Mutating a nanobody against a Pseudomonas helix-turn-helix protein

The target was a helix-turn-helix protein from Pseudomonas: MESADEELRKALGVVLKEARLRQNLSILELAQRVSGRTYLSALERGEKMPTIGKVDEISRELGLHPLTLLTLTYLHFEGNTPEDMMTRIKTDLEAFGV

The starting nanobody, numbered sequentially along its chain, was: QLQLVESGGGLVQAGGSMRLSCAASGSYVGGYSGWHRQAPGKQRELVAAIGARNTRYDDSVKGRFTISRDNTKNTVYLQMNSLKVEDTAVYYCARRVAVITDEFYWGQGTQVTVSS

The predicted pose of the binder on its target:
Amino acid sequence: MESADEELRKALGVVLKEARLRQNLSILELAQRVSGRTYLSALERGEKMPTIGKVDEISRELGLHPLTLLTLTYLHFEGNTPEDMMTRIKTDLEAFGV
Amino acid sequence: QLQLVESGGGLVQAGGSMRLSCAASGSYVGGYSGWHRQAPGKQRELVAAIGARNTRYDDSVKGRFTISRDNTKNTVYLQMNSLKVEDTAVYYCARRVAVITDEFYWGQGTQVTVSS
Repeated sequence: MESADEELRKALGVVLKEARLRQNLSILELAQRVSGRTYLSALERGEKMPTIGKVDEISRELGLHPLTLLTLTYLHFEGNTPEDMMTRIKTDLEAFGV
Repeated sequence: QLQLVESGGGLVQAGGSMRLSCAASGSYVGGYSGWHRQAPGKQRELVAAIGARNTRYDDSVKGRFTISRDNTKNTVYLQMNSLKVEDTAVYYCARRVAVITDEFYWGQGTQVTVSS
């Protein structure tokens, strides 16, 4: 059965694979830099959820800010437009005085 | 390989209702799905979209159409109420398959004809 957690893992996996392929990297090539091949493959299939620290490591190796990777993930997961998502983030930050 | 199969289209009188279904088979990928339509001589346009938390509707159908999904059946639905002649079009379901490039897999389409 699909839970929200499973659906989020799959959204991250789609984005991760797409970002990796756009860098012309195989899973083996990326694994030489940040993690094991089996772990990265499981992430791309949505079978595991990485820690924030692991997201930071992987995104940097892909040439992305970690928030870029997460923003793309949530765009796919939630069904928002980029504009709606950024507006919500800005509103929340303003409520905290940031 | 993802395959999308639409069903539920046909002929209906204005004011009537119709429910479209889009079953996906093959590898499940989760995420963003939608219905689009193309009327004769017009460009394909978004009708409704659904993700895990949000729905979006074109202004022309808001309040009349409802998009929903059943993830246990890997199926997306479009409930169309208070149909108008201008809703006549070929309706296509879509699933996003690339987020960065915003690419979709499309069904073959199902004709909806609304008669007055």

All structures and binding effects here came from computation, not measurement.

Swapping in leucine in place of the binder's Gly31, Arg53 and Ile100, and alanine in place of Tyr32, gave a far weaker predicted binder than the starting design, which remained the incumbent. The variant could not be placed reliably on the target. Ile100 had rested against target Glu18, Ala19, Arg22 and Leu72, Tyr32 had covered target Gly79, and Arg53 had formed a salt bridge with target Glu78, so several contact points were altered at once.

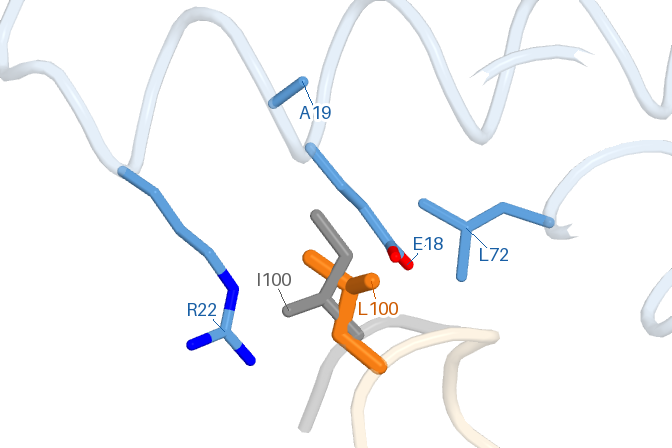
Leucine (orange) in place of Ile100 (gray), with target Glu18, Ala19, Arg22 and Leu72 (blue). These views use one predicted model apiece and draw its polar contacts as dashes; the description keeps to bonds found in a majority of the models.

With alanine in place of Gly51 and glutamate in place of Ile100, modelled binding fell far below the incumbent's. Again no trustworthy complex emerged. Glutamate would have brought a negative charge close to target Glu18 and the nonpolar Leu72, a plausible mismatch, though the alanine may also have contributed.

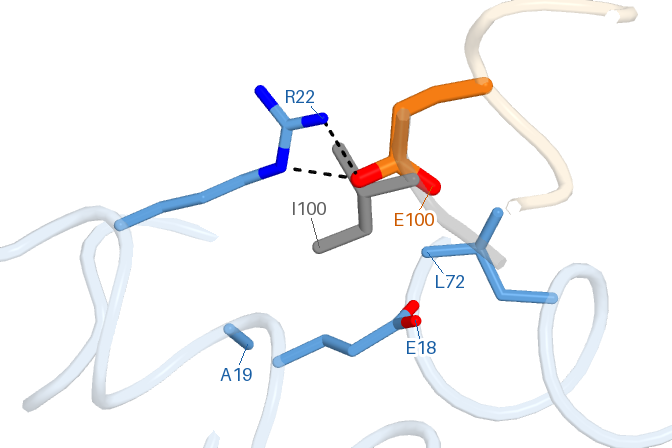
Glutamate in place of Ile100, with target Glu18, Ala19, Arg22 and Leu72.

With tryptophan in place of Tyr32 and leucine in place of Arg96, the binder was expected to bind more tightly, and this variant became the incumbent. Trp32, in CDR1, kept the backbone hydrogen bond to target His76 and extended its packing from Gly79 to His76 and Glu78. Leu96, in CDR3, lay against target His76 as arginine had, but without a charge. Either the broader ring or the nonpolar leucine could have helped.

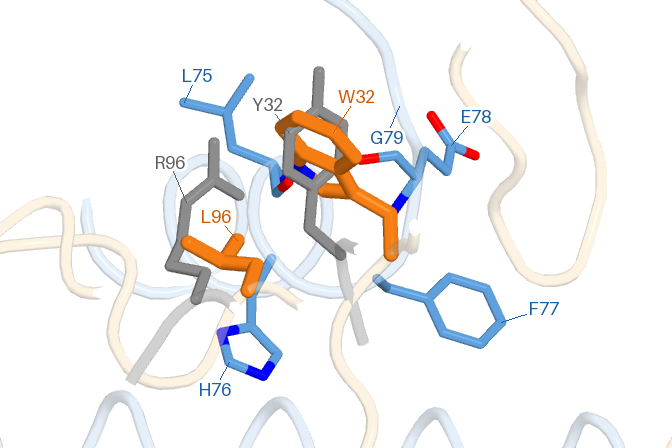
Tryptophan in place of Tyr32 and leucine in place of Arg96, with target Leu75 through Gly79.

Predicted binding with methionine in place of Val97 and glycine in place of Ala98 was worse than the incumbent's. Methionine, like valine, only grazed target Val14 and His76, while glycine gave up alanine's packing against target Glu18. Backbone hydrogen bonds from binder Val29 and Gly31 to target His76 also disappeared, suggesting that the effect spread to CDR1.

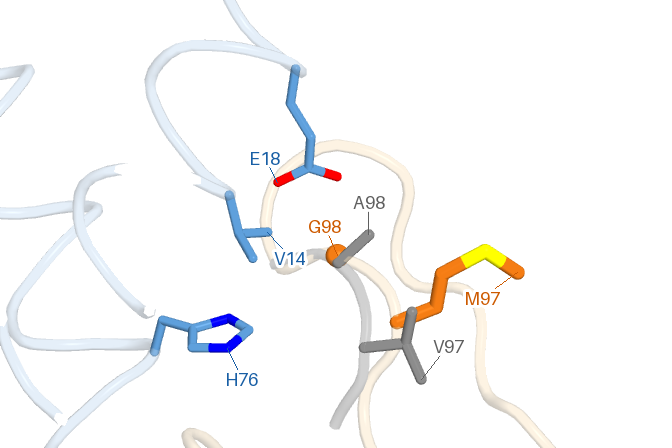
Methionine in place of Val97 and glycine in place of Ala98, with target Val14, Glu18 and His76.

Putting phenylalanine in place of Arg56 and glutamine in place of Leu96 produced a much weaker predicted binder. Phenylalanine, whose ring has no polar group, lost arginine's hydrogen bond to the backbone of target Gly79. Glutamine stayed against target His76 and added a hydrogen bond to it, but binder Val29 and Gly31 lost theirs. A new bond thus did not guarantee a net gain.

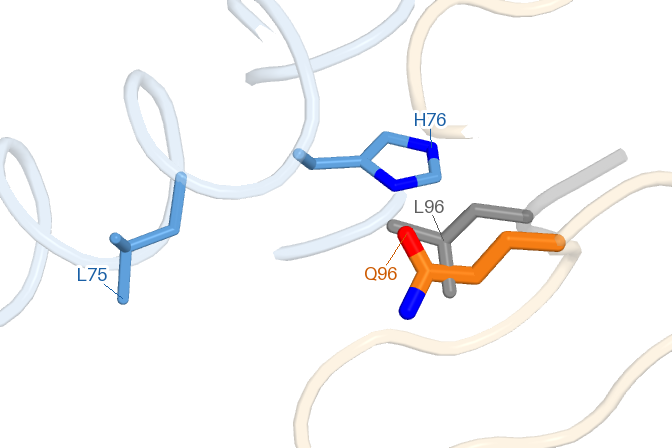
Glutamine in place of Leu96, with target Leu75 and His76.

With asparagine in place of Trp32 and lysine in place of Arg53, computed binding dropped sharply from the incumbent's. Lysine preserved the contact with target Phe77. Asparagine made hydrogen bonds to the backbone of target Leu75 and Gly79 but surrendered the ring's packing across His76, Glu78 and Gly79, probably a poor exchange.

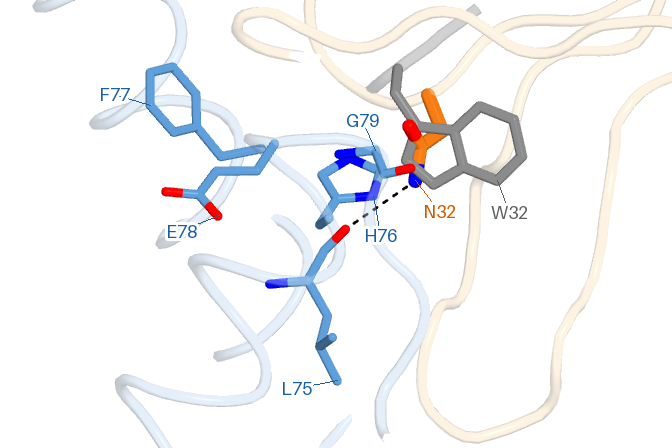
Asparagine in place of Trp32, with target Leu75 through Gly79.

With asparagine in place of Gly31 and aspartate in place of Ile100, the binder was expected to bind far less tightly. No dependable structure was available to show why. An acid at position 100 may again have been repelled by target Glu18, and an added side chain may have crowded position 31, whose backbone had bonded to target His76.

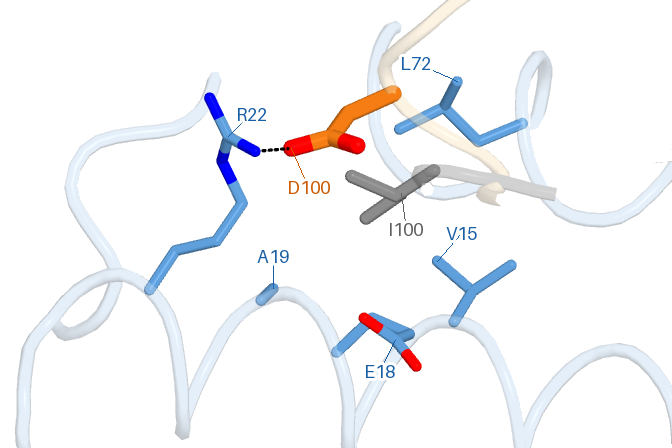
Aspartate in place of Ile100, with target Val15, Glu18, Ala19, Arg22 and Leu72.

Predicted binding with proline in place of Val29 and glycine in place of Ala98 was better than the incumbent's, and both mutations were carried forward. Proline retained the backbone hydrogen bond to target His76, while glycine loosened its contact with target Glu18, against which binder Thr101 now settled. These contacts did not clearly explain the gain, although proline's rigid ring might have steadied CDR1.

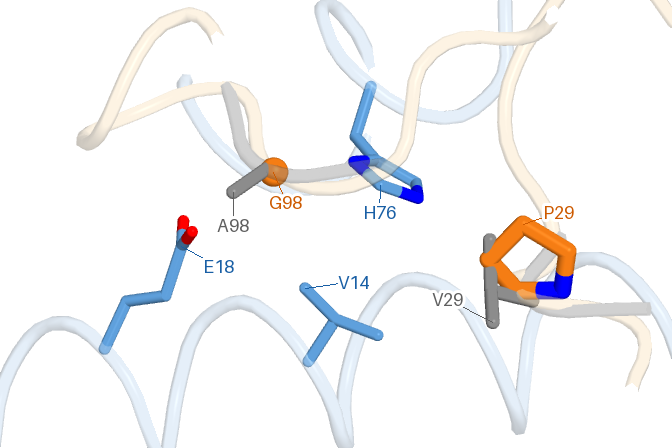
Proline in place of Val29 and glycine in place of Ala98, with target Val14, Glu18 and His76.

Swapping in asparagine in place of Asp102 and serine in place of Glu103 left predicted binding much like that of the incumbent, which was retained. Neither acid had engaged the target consistently, nor did the asparagine, and serine merely brushed target Glu18. This end of CDR3 appeared to lie at the margin of the interface.

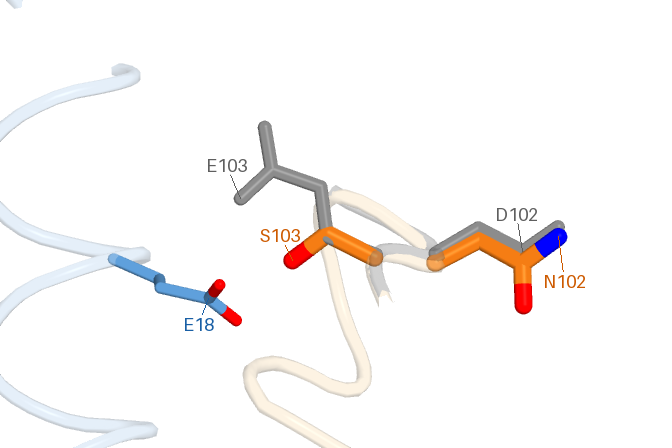
Asparagine in place of Asp102 and serine in place of Glu103, with target Glu18.

With asparagine in place of Trp32 and leucine in place of Gly98, modelled binding moved steeply downward. Leucine restored packing against target Glu18, but asparagine again traded broad ring contact for hydrogen bonds to target Leu75 and Gly79. Poor results with different partner mutations pointed to Asn32 as the likely liability.

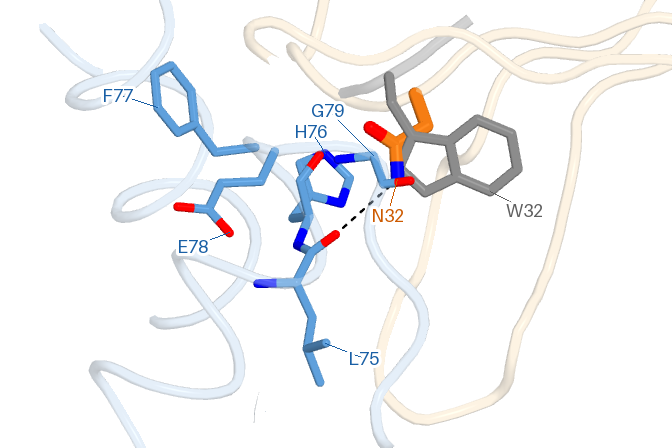
Asparagine in place of Trp32, with target Leu75 through Gly79.

With histidine in place of both Pro29 and Arg56, the binder was expected to bind less tightly than the incumbent. Position 29 kept its backbone bond to target His76, whereas His56 made no lasting contact. Histidine was perhaps too short to reach the backbone of target Gly79 as arginine had.

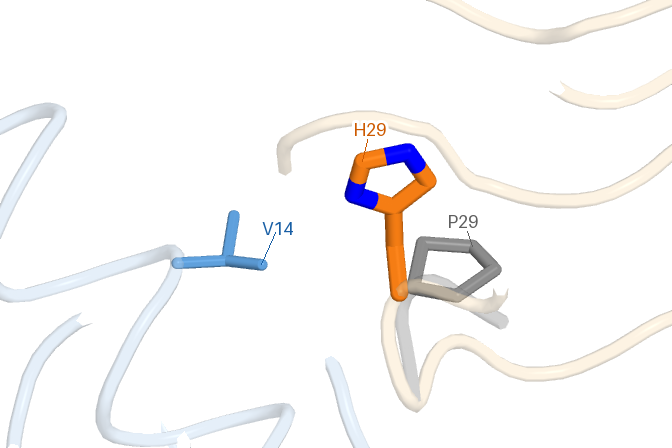
Histidine in place of Pro29, with target Val14.

Computed binding with phenylalanine in place of Leu96 and lysine in place of Gly98 was far worse than the incumbent's. The complex was too uncertain for its contacts to be read. Both mutations added bulk, which may not have fitted beside target His76 and Val14.

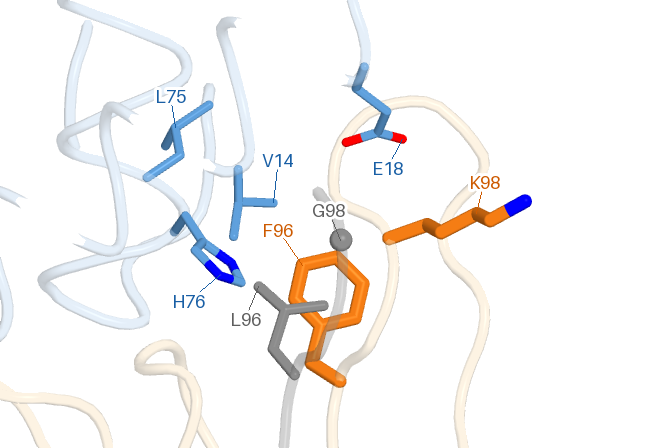
Phenylalanine in place of Leu96 and lysine in place of Gly98, with target Val14, Glu18, Leu75 and His76.

Introducing aspartate in place of Pro29, leucine in place of Gly30, alanine in place of Gly31 and glycine in place of Asn54 yielded a much weaker predicted binder. Leucine reached target Val14, but binder positions 29, 31 and 32 all lost their backbone bonds to target His76, suggesting that CDR1 needed its glycines to hold the right shape. Position 54 also lost its hydrogen bonds to target Gly79 and Asn80.

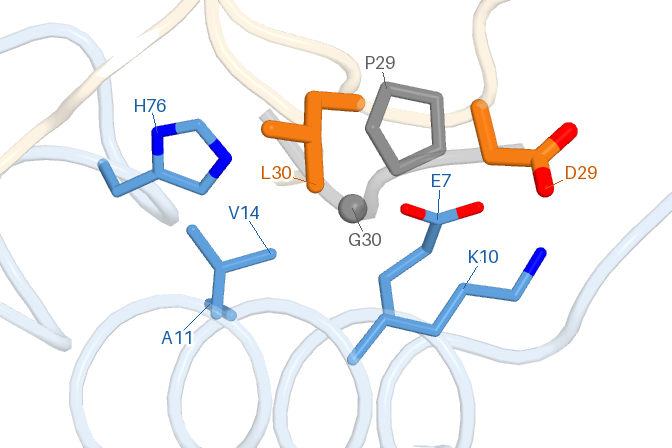
Aspartate in place of Pro29 and leucine in place of Gly30, with target Glu7, Lys10, Ala11, Val14 and His76.

With tyrosine in place of Trp32, serine in place of Gly51, valine in place of Ala52 and glutamine in place of Asn54, modelled binding sank far below the incumbent's. Serine gained a hydrogen bond to target Glu78, and valine reached target Ala4 and Glu7. However, binder positions 29, 31 and 32 lost their backbone bonds to target His76, although binder Gly30 gained one. A bulkier CDR2 may have displaced CDR1.

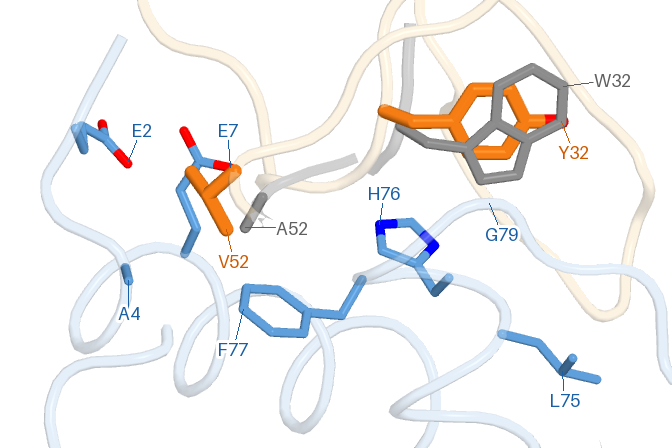
Tyrosine in place of Trp32 and valine in place of Ala52, with target Ala4, Glu7, His76, Phe77 and Gly79.

With threonine in place of Pro29 and tyrosine in place of Trp32, the binder was expected to bind about as tightly, and the incumbent stayed. Both positions kept their backbone bonds to target His76. Tyrosine no longer leaned on that residue but still covered target Glu78 and Gly79, and binder Arg95 gained salt bridges to target Glu2 and Glu7. In this setting, the smaller ring seemed adequate.

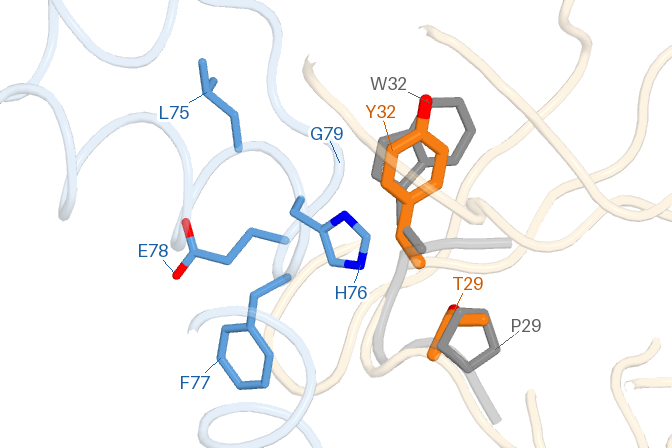
Threonine in place of Pro29 and tyrosine in place of Trp32, with target Leu75 through Gly79.

Predicted binding with threonine in place of both Pro29 and Ser33, methionine in place of Val97 and asparagine in place of Asp102 was better than the incumbent's, and all were kept. Thr29 maintained the backbone bond to target His76, Met97 only skimmed target Val14 and His76, and positions 33 and 102 still had no persistent contact. The contacts left the gain unexplained, and no single mutation could be credited.

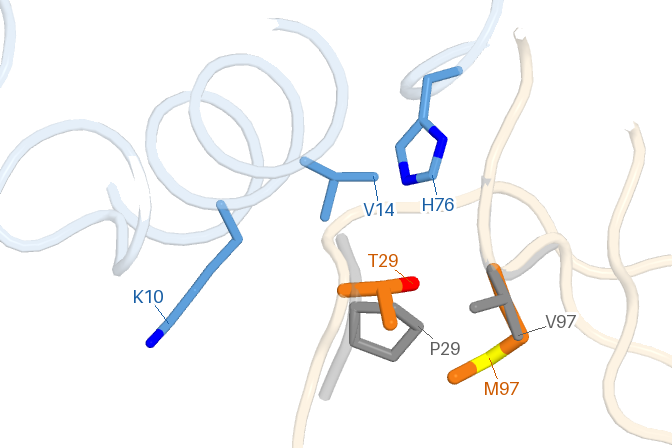
Threonine in place of Pro29 and methionine in place of Val97, with target Lys10, Val14 and His76.

That variant was the best overall, predicted to bind far better than the start. It had acquired Thr29, Trp32, Thr33, Leu96, Met97, Gly98 and Asn102, giving the sequence: QLQLVESGGGLVQAGGSMRLSCAASGSYTGGWTGWHRQAPGKQRELVAAIGARNTRYDDSVKGRFTISRDNTKNTVYLQMNSLKVEDTAVYYCARLMGVITNEFYWGQGTQVTVSS

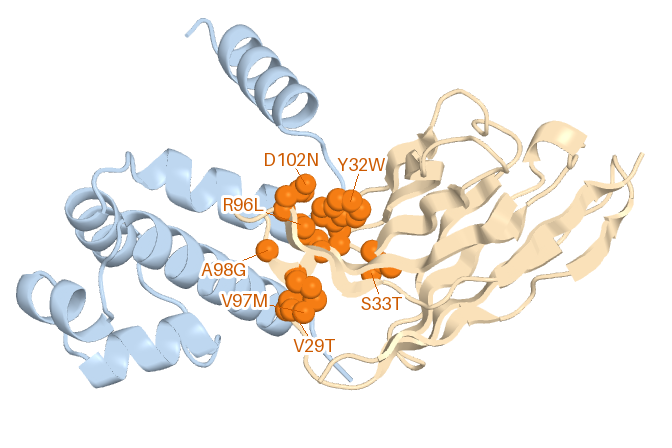
The final complex, with the target pale blue, the binder pale orange and the mutated side chains as orange spheres.

The predictions favored a binder that gripped the target from His76 to Asn80 and at the helical patch around Glu18 and Leu72. In CDR1, that meant an aromatic ring at 32, glycines at 30 and 31, and backbone hydrogen bonds to target His76, with proline or threonine at 29. In CDR2, it meant small residues at 51 and 52, Arg53 against target Phe77, and Asn54 and Arg56 bonding to the target's loop. In CDR3, it meant medium-sized nonpolar side chains at 96, 99 and 100, with positions 99 to 101 hydrogen-bonding to target Glu18.

The predictions disfavored variants with an acid at binder position 100, asparagine at 32, a ring at 56 or added bulk at 30, 31 and 51. Because mutations always came in groups, each of these preferences remained an inference.